# A minibinder interface with a PilZ domain-containing protein

The target was a PilZ domain-containing protein from Nitrospirota.

Target sequence: MEKRHAKRIKSDLQCELVSRSLRYTGSIENIGEDGLSMTIPPTKTRVNIPVGMTFIVKFKGRSGDTHELQCRIVRPHKILPGKPVSDVGMEIIKRPPEYLEFLKTLKK

Starting binder sequence: GYSPKEMRKIAVERAEKYGLKEQAEYIKESAEEDKKDYLEFLEELGNAYEEIAEQQGSKTFKKFVKDFKKDVKEFKQ

In silico complex, binder last:
């Protein structure tokens, strides 16, 4: 049976956002089967996360398991020095099977 | 030389020329008053755009990046 909806679960998961040229830390604010939203805290320099860029999102689950997701930026936000970048929307390109099991532990 | 506002307009027009509406909107929202700070941002953005072009393999995006980086060099002068 095909799943037709993506529900987001509120979270507060510290993560790293990594590409070849860029590296940020942040917090996953919600997470689901097909996507996630995160916040990058204020930095002294501008944050550069243009639409279409692919990152590896690395985070630990509640039990300490490390998860790595390949994600693409789909919703960029204003880039202001000294301000957090909130509501960074990402599409999950590839979902390892263990990720879906992780999500089940959050849904209850 | 160009002001940051003039440079932003040029960069938006480049993105629109290639039908890259989401990139045009990103650039519109990135305005900065200080020329040195805006130049640093645009150089970093150009590097990010090169990475996107490599990731996607899009000829259209590669042409945009080439024009964008040329515009940034003119802004620097």
């Amino acid at each position: 049976m095909e799943k037709r909806h993506a529900k987001r679960i509120k979270s507060d998961l510290q993560c790293e956002l990594v590409s070849r040229s860029l590296r940020y830390t942040g917090s996953i604010e919600n997470i689901g089967e097909d996507g996630l939203s995160m916040t990058i805290p204020p930095t002294k320099t501008r944050v550069n996360i243009p639409v279409g860029m692919t990152f590896i999102v690395k985070f630990k689950g509640r039990s300490g398991d490390t998860h790595e997701l390949q994600c693409r930026i789909v919703r960029p936000h204003k880039i202001l020095p000294g301000k957090p970048v909130s509501d960074v929307g990402m599409e999950i390109i590839k979902r390892p099977p263990e990720y879906l099991e992780f999500l089940k532990t959050l849904k209850k | 030389g160009y002001s940051p506002k003039e440079m932003r307009k040029i960069a938006v027009e480049r993105a629109e020329k290639y039908g890259l509406k989401e990139q045009a909107e990103y650039i519109k929202e990135s305005a900065e008053e200080d020329k040195k700070d805006y130049l640093e941002f645009l150089e970093e953005l150009g590097n990010a755009y090169e990475e996107i072009a490599e990731q996607q393999g899009s000829k259209t995006f590669k042409k945009f990046v080439k024009d964008f980086k040329k515009d940034v060099k003119e802004f620097k002068q």

All structures here were modeled, so every effect on binding is a prediction rather than a measurement.

## The surface around target Pro50

Round 1 applied Tyr26Phe + Tyr49Leu to the starting binder, the first reference. Binder Tyr26, in helix 2, had hydrogen-bonded to target Asn48 and the Ile49 backbone while packing against target Ile49, Pro50, Pro76 and Ile79. Binder Tyr49, in helix 3, had rested on the same Pro50. The variant ranked far worse and could not be placed reliably on the target. Losing the hydrogen-bonding hydroxyl at position 26, the ring at position 49, or both may have been responsible.

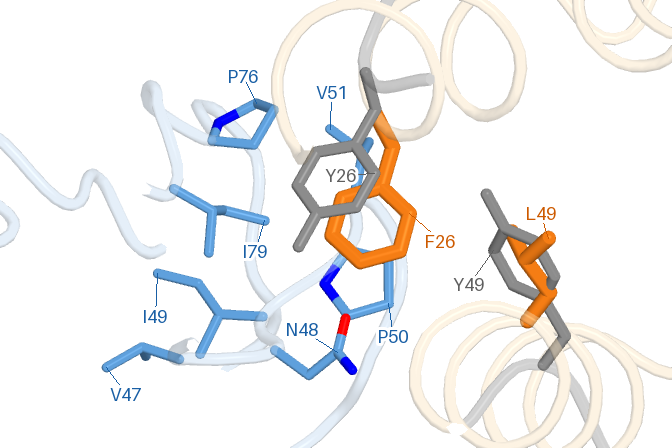
Tyr26Phe + Tyr49Leu laid onto the reference pose near target Asn48, Ile49, Pro50 and Pro76, with old side chains gray, new ones orange and target residues blue. Each close-up shows one of several predicted models, with close polar atoms joined by dashes; the discussion ignores those that don't recur across predictions.

Round 2 tested Leu45Ser + Glu54Lys in helix 3. The leucine had lain against target Asn48 and Pro50, and the glutamate had formed a salt bridge with target Arg20. The pair scored below the reference, with no dependable binding geometry. Serine offers little nonpolar surface and lysine would bring a positive charge toward an arginine, so either mutation could have contributed.

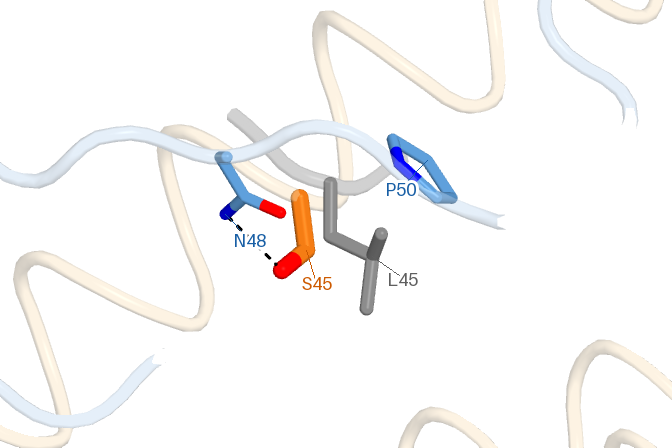
Leu45Ser beside target Asn48 and Pro50.

In round 3, Asp37Asn + Ala48His changed an aspartate that had only grazed target Arg46 and an alanine that had nestled against target Pro50 and Met53. Predicted binding was much weaker. The model gave no trustworthy contacts, but a histidine ring may have been too large for a space that suited a methyl group. The lost negative charge could also have mattered.

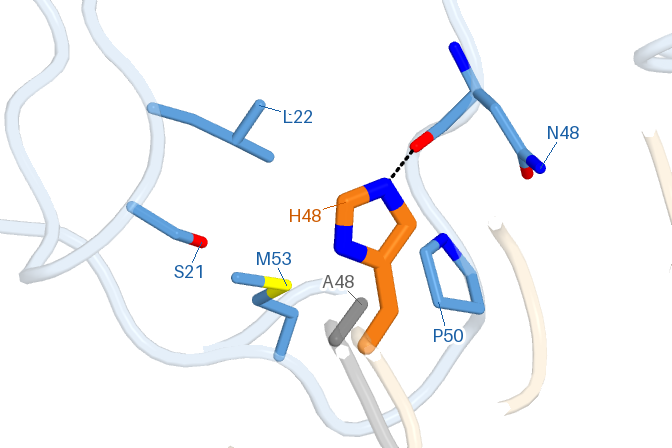
Ala48His among target Ser21, Leu22, Asn48, Pro50 and Met53.

## Helix 2 and target Val51

Round 4 introduced Gln23Met, replacing a glutamine that had hydrogen-bonded to the backbone of target Val51. The mutation was computed to be unfavorable, and the binder's placement became uncertain. Methionine is similar in length but lacks the amide, which suggested that a polar group was better suited to this stretch of target backbone.

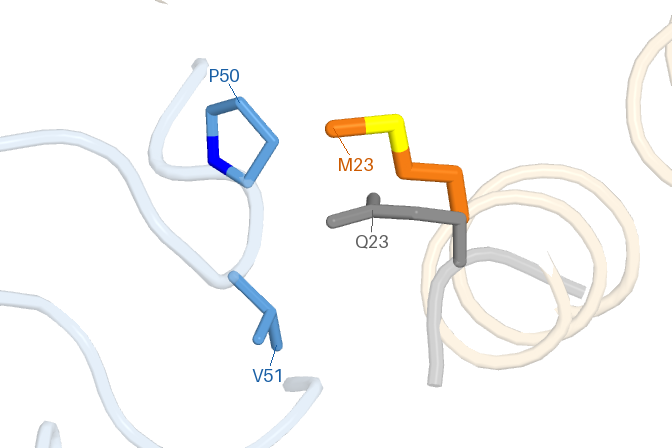
Gln23Met near target Pro50 and Val51.

Round 5 made Glu22Leu at the neighboring binder position, where glutamate had leaned on target Val51. The variant ranked worse and yielded no reliable complex. Leucine might seem a natural partner for valine, so that contact alone did not explain the result. The position may have been exposed enough to favor a polar tip.

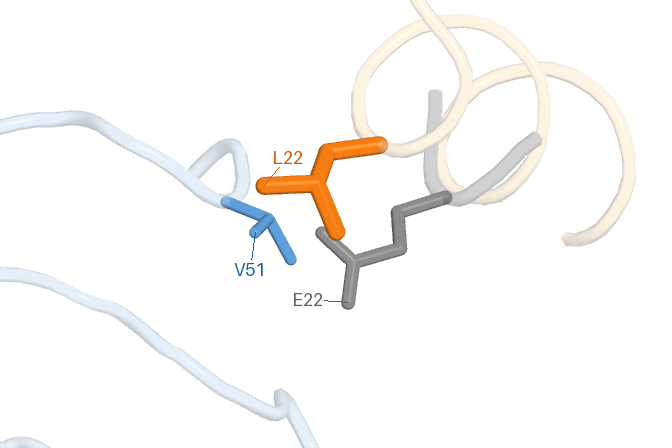
Glu22Leu beside target Val51.

Round 6 changed both positions with Glu22Gln + Gln23Arg, replacing the residues that had touched target Val51 and bonded to its backbone. This variant scored above the starting binder and became the reference. Binder Gln22 kept the packing and Arg23 kept the hydrogen bond. Elsewhere, the backbone of binder Ala31 gained a hydrogen bond to target Arg46, while binder Phe41 lost contact with target Ile79. Binder Gln55 exchanged its packing and its bond to the target Thr54 backbone for another hydrogen bond to that residue. Keeping both positions polar while removing a negative charge may have helped, although neither mutation could be credited alone.

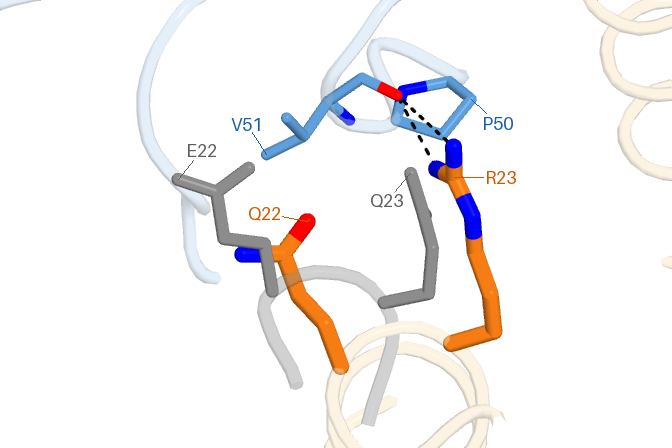
Glu22Gln + Gln23Arg near target Pro50 and Val51.

Round 7 followed with Arg23Asn, shortening the residue that had reached the target Val51 backbone. Predicted binding was stronger, and the reference now carried Gln22 and Asn23. In this model the asparagine only brushed target Val51, and the bond from binder Ala31 to target Arg46 disappeared. Binder Glu25 and Tyr26, however, gained packing against target Pro76. A smaller polar residue may have let helix 2 settle toward that proline.

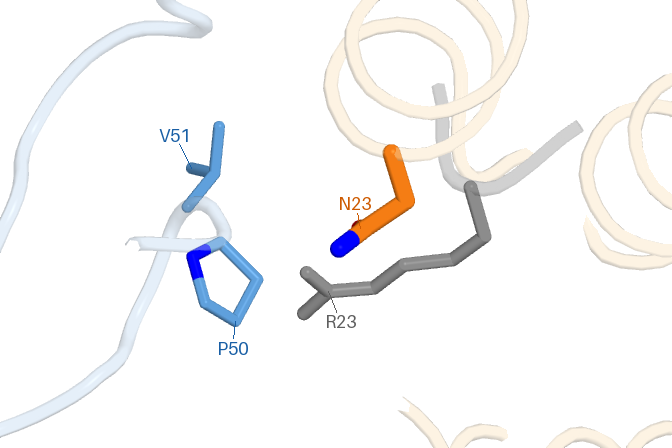
Arg23Asn near target Pro50 and Val51.

## Helix 3 along the target loops

Round 8 tested Tyr49Glu, replacing a ring that had covered part of target Pro50. The variant scored far below the reference, and no convincing pose emerged. Aromatic rings pack well against proline, whereas a carboxylate is costly to remove from water, so this position probably needed a broad, largely nonpolar face.

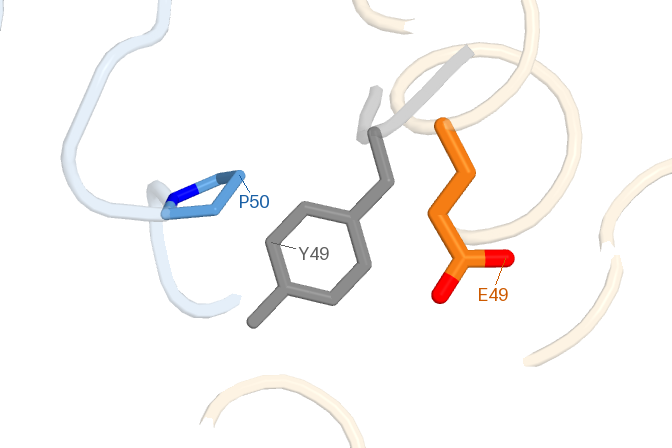
Tyr49Glu beside target Pro50.

Round 9 combined Glu44Asp + Glu54Phe. Binder Glu44 had made glancing contact with target Arg46 and Asn48, and binder Glu54 had paired with the charge of target Arg20. The combination was computed to be strongly unfavorable. The shorter aspartate merely skimmed target Asn48, and the phenylalanine lay against target Arg20 without a salt bridge. Losing that charge pair was a plausible cause, though reduced reach toward target Arg46 may have added to it.

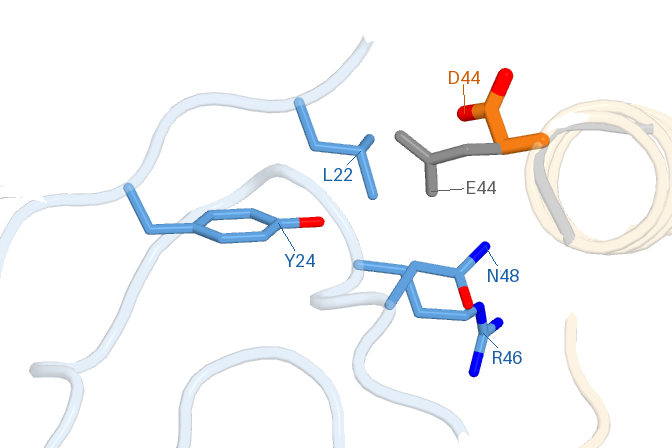
Glu44Asp among target Leu22, Tyr24, Arg46 and Asn48.

In round 10, Glu44Thr + Gln55Leu altered the same lightly engaged glutamate together with a glutamine that had hydrogen-bonded to target Thr54. The variant ranked far worse, leaving its contacts unresolved. A leucine side chain cannot form that bond, and threonine is short, uncharged and less suited to a helix than glutamate. Either change might have accounted for the drop.

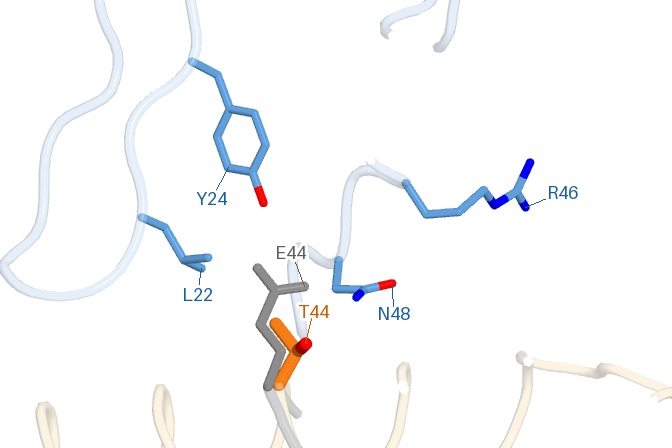
Glu44Thr among target Leu22, Tyr24, Arg46 and Asn48.

Round 11 made Leu45Pro, where leucine had packed against target Asn48 and Pro50. Predicted binding became much weaker. The new proline retained only the contact with target Asn48. Binder Tyr26 also lost its packing on target Ile49, although binder Gln56 gained a hydrogen bond to the target Gly52 backbone. Proline lacks a backbone amide hydrogen, so it probably disturbed helix 3 as well as shrinking the nonpolar patch.

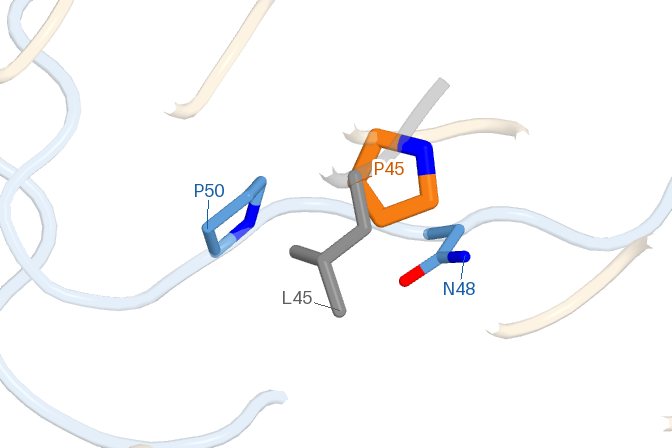
Leu45Pro beside target Asn48 and Pro50.

Round 12 introduced Glu25Val + Glu51Asp. Binder Glu25 had rested on target Pro76. Binder Glu51 had hydrogen-bonded to target Ser21 and the Arg20 backbone while packing against target Arg20 and Met53. The pair scored far below the reference and had no well-defined pose. Aspartate keeps the charge but is one methylene shorter, perhaps too short to reach the loop. Valine's low helix propensity offered a second explanation.

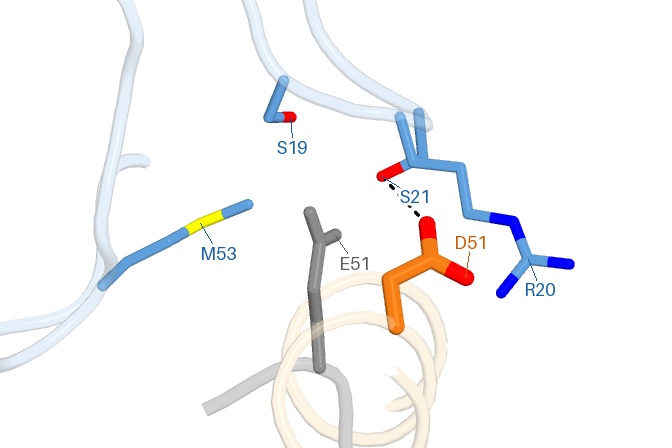
Glu51Asp near target Ser19, Arg20, Ser21 and Met53.

Round 13 paired Phe41Tyr + Tyr49Leu. The phenylalanine had lain against target Arg46 and Asn48, with its backbone hydrogen-bonded to the latter, and the tyrosine had met target Pro50. The mutations were computed to be highly unfavorable, and the binding mode was uncertain. Together with rounds 1 and 8, this pointed to a need for the ring at binder position 49, without excluding a cost from the added hydroxyl at position 41.

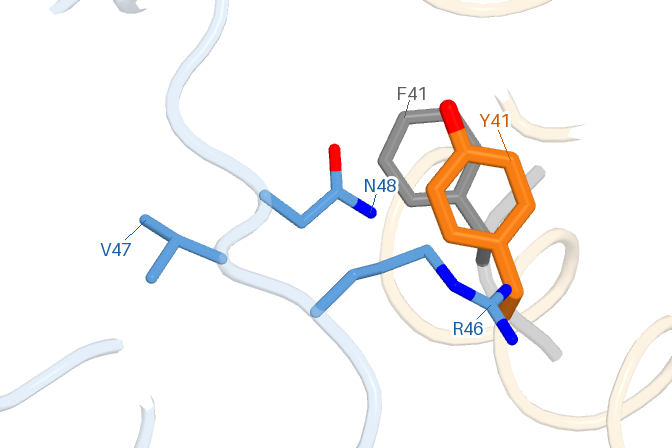
Phe41Tyr beside target Arg46, Val47 and Asn48.

Round 14 tested Phe41Val alone, removing the ring that had spanned target Arg46 and Asn48. It ranked far worse. Valine preserved the backbone hydrogen bond and the contact with target Arg46, but no longer packed against target Asn48. Packing was also lost between binder Glu25 and target Pro76, binder Tyr26 and target Ile49, and binder Ala48 and target Met53. These scattered losses suggested that the large side chain helped seat both helices.

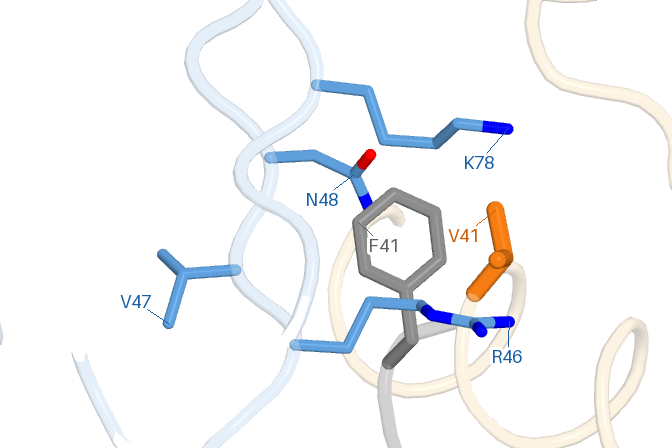
Phe41Val near target Arg46, Val47, Asn48 and Lys78.

## Target Pro76 and the adjoining surface

Round 15 made Glu25Arg in helix 2, where glutamate had packed against target Pro76. The mutation was computed to be favorable and joined Gln22 and Asn23 in the reference. Arginine touched the same proline, with no gains or losses noted elsewhere, so the contacts did not explain the improvement. Its long aliphatic stem or its charge may have suited this position.

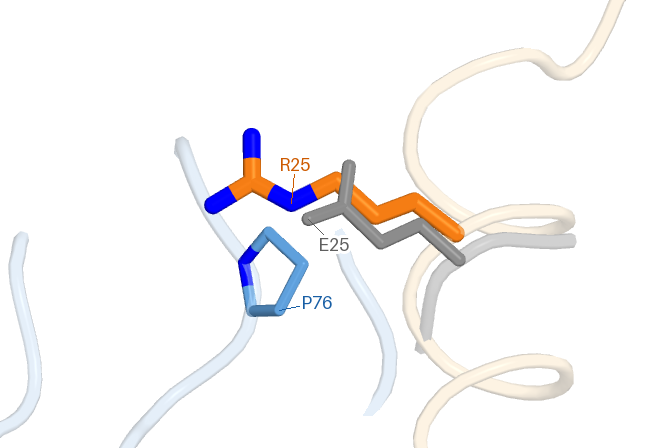
Glu25Arg beside target Pro76.

Round 16 introduced Ala48Lys at the small binder residue lying against target Pro50 and Met53. Predicted binding was far weaker, and the model could not settle on a complex. A long, charged side chain probably did not fit this close nonpolar contact, in keeping with the crowding proposed for histidine in round 3.

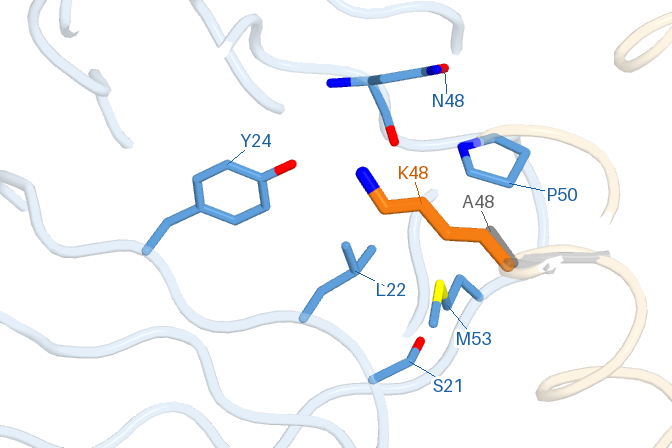
Ala48Lys laid onto the reference pose near target Ser21, Leu22, Tyr24, Asn48, Pro50 and Met53.

Round 17 combined Asn23Asp + Glu54Ser. In the model of the current reference, binder Asn23 packed against target Val51 and hydrogen-bonded to its backbone, while binder Glu54 held the salt bridge to target Arg20. The variant ranked far worse. It adopted a different pose, in which the aspartate only grazed target Asn48 and the serine had no consistent partner. Aspartate lacks asparagine's side-chain hydrogen-bond donor and serine cannot form a salt bridge, so either loss may have shifted the binder.

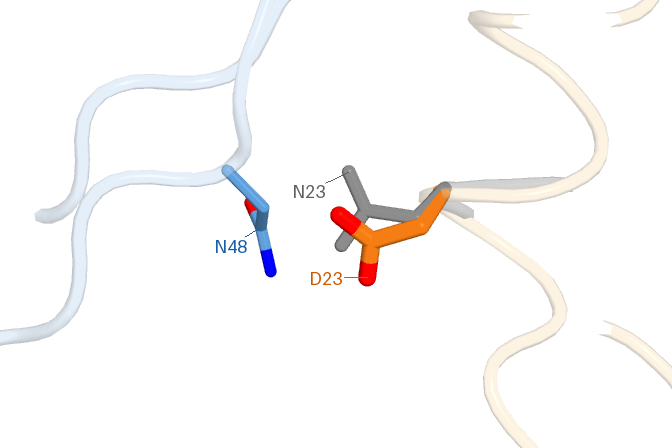
Asn23Asp near target Asn48, with the reference binder laid onto the new pose.

## The interface as a whole

The best design was the reference from round 15, which differed from the start by Glu22Gln + Gln23Asn + Glu25Arg. It ranked far better than the starting binder, and its interface was predicted with confidence.

Final binder sequence: GYSPKEMRKIAVERAEKYGLKQNARYIKESAEEDKKDYLEFLEELGNAYEEIAEQQGSKTFKKFVKDFKKDVKEFKQ

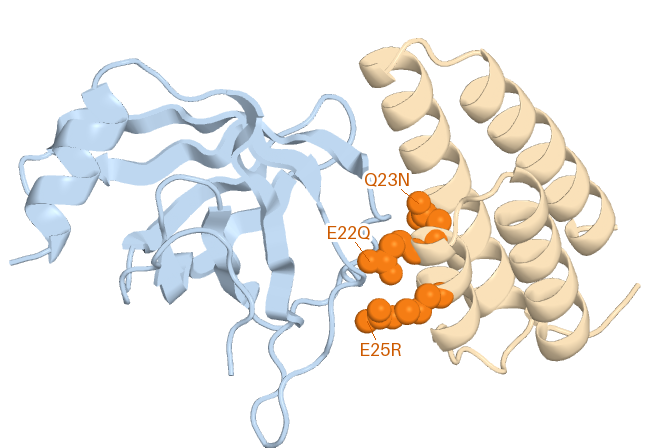
The whole final complex, with the target pale blue, the binder pale orange and side chains that differ from the start as orange spheres.

The predictions favored a closely fitted, largely nonpolar center around target Pro50 and Met53. Binder Tyr26, Leu45, Ala48, Tyr49 and Ile52 all met that proline, with Ala48 and the untested Ile52 also reaching the methionine. The preferred pattern was a helix-compatible hydrophobic residue at binder position 45, a very small one at 48 and an aromatic ring at 49. Binder Phe41 extended the packing to target Arg46 and Asn48, and binder Tyr26 added hydrogen bonds to target Asn48, His77 and the Ile49 backbone.

Around this center, the predictions favored keeping the long polar side chains of helix 3. In the final model, binder Glu44 and Glu54 formed salt bridges with target Arg46 and Arg20, respectively. Binder Glu51 hydrogen-bonded to the target loop from Ser19 to Ser21, and binder Gln55 to the target Thr54 backbone. These positions were changed only in paired mutations, so their individual importance remained an inference.

All the retained mutations lay in helix 2. The predictions favored neutral amides at binder positions 22 and 23, which bonded to the backbones of target Val74 and Val51, and arginine at position 25 against target Pro76. They argued against hydrophobic replacements at binder positions 22 and 23, a small branched residue at 41, proline at 45, a large side chain at 48 and loss of the ring at 49.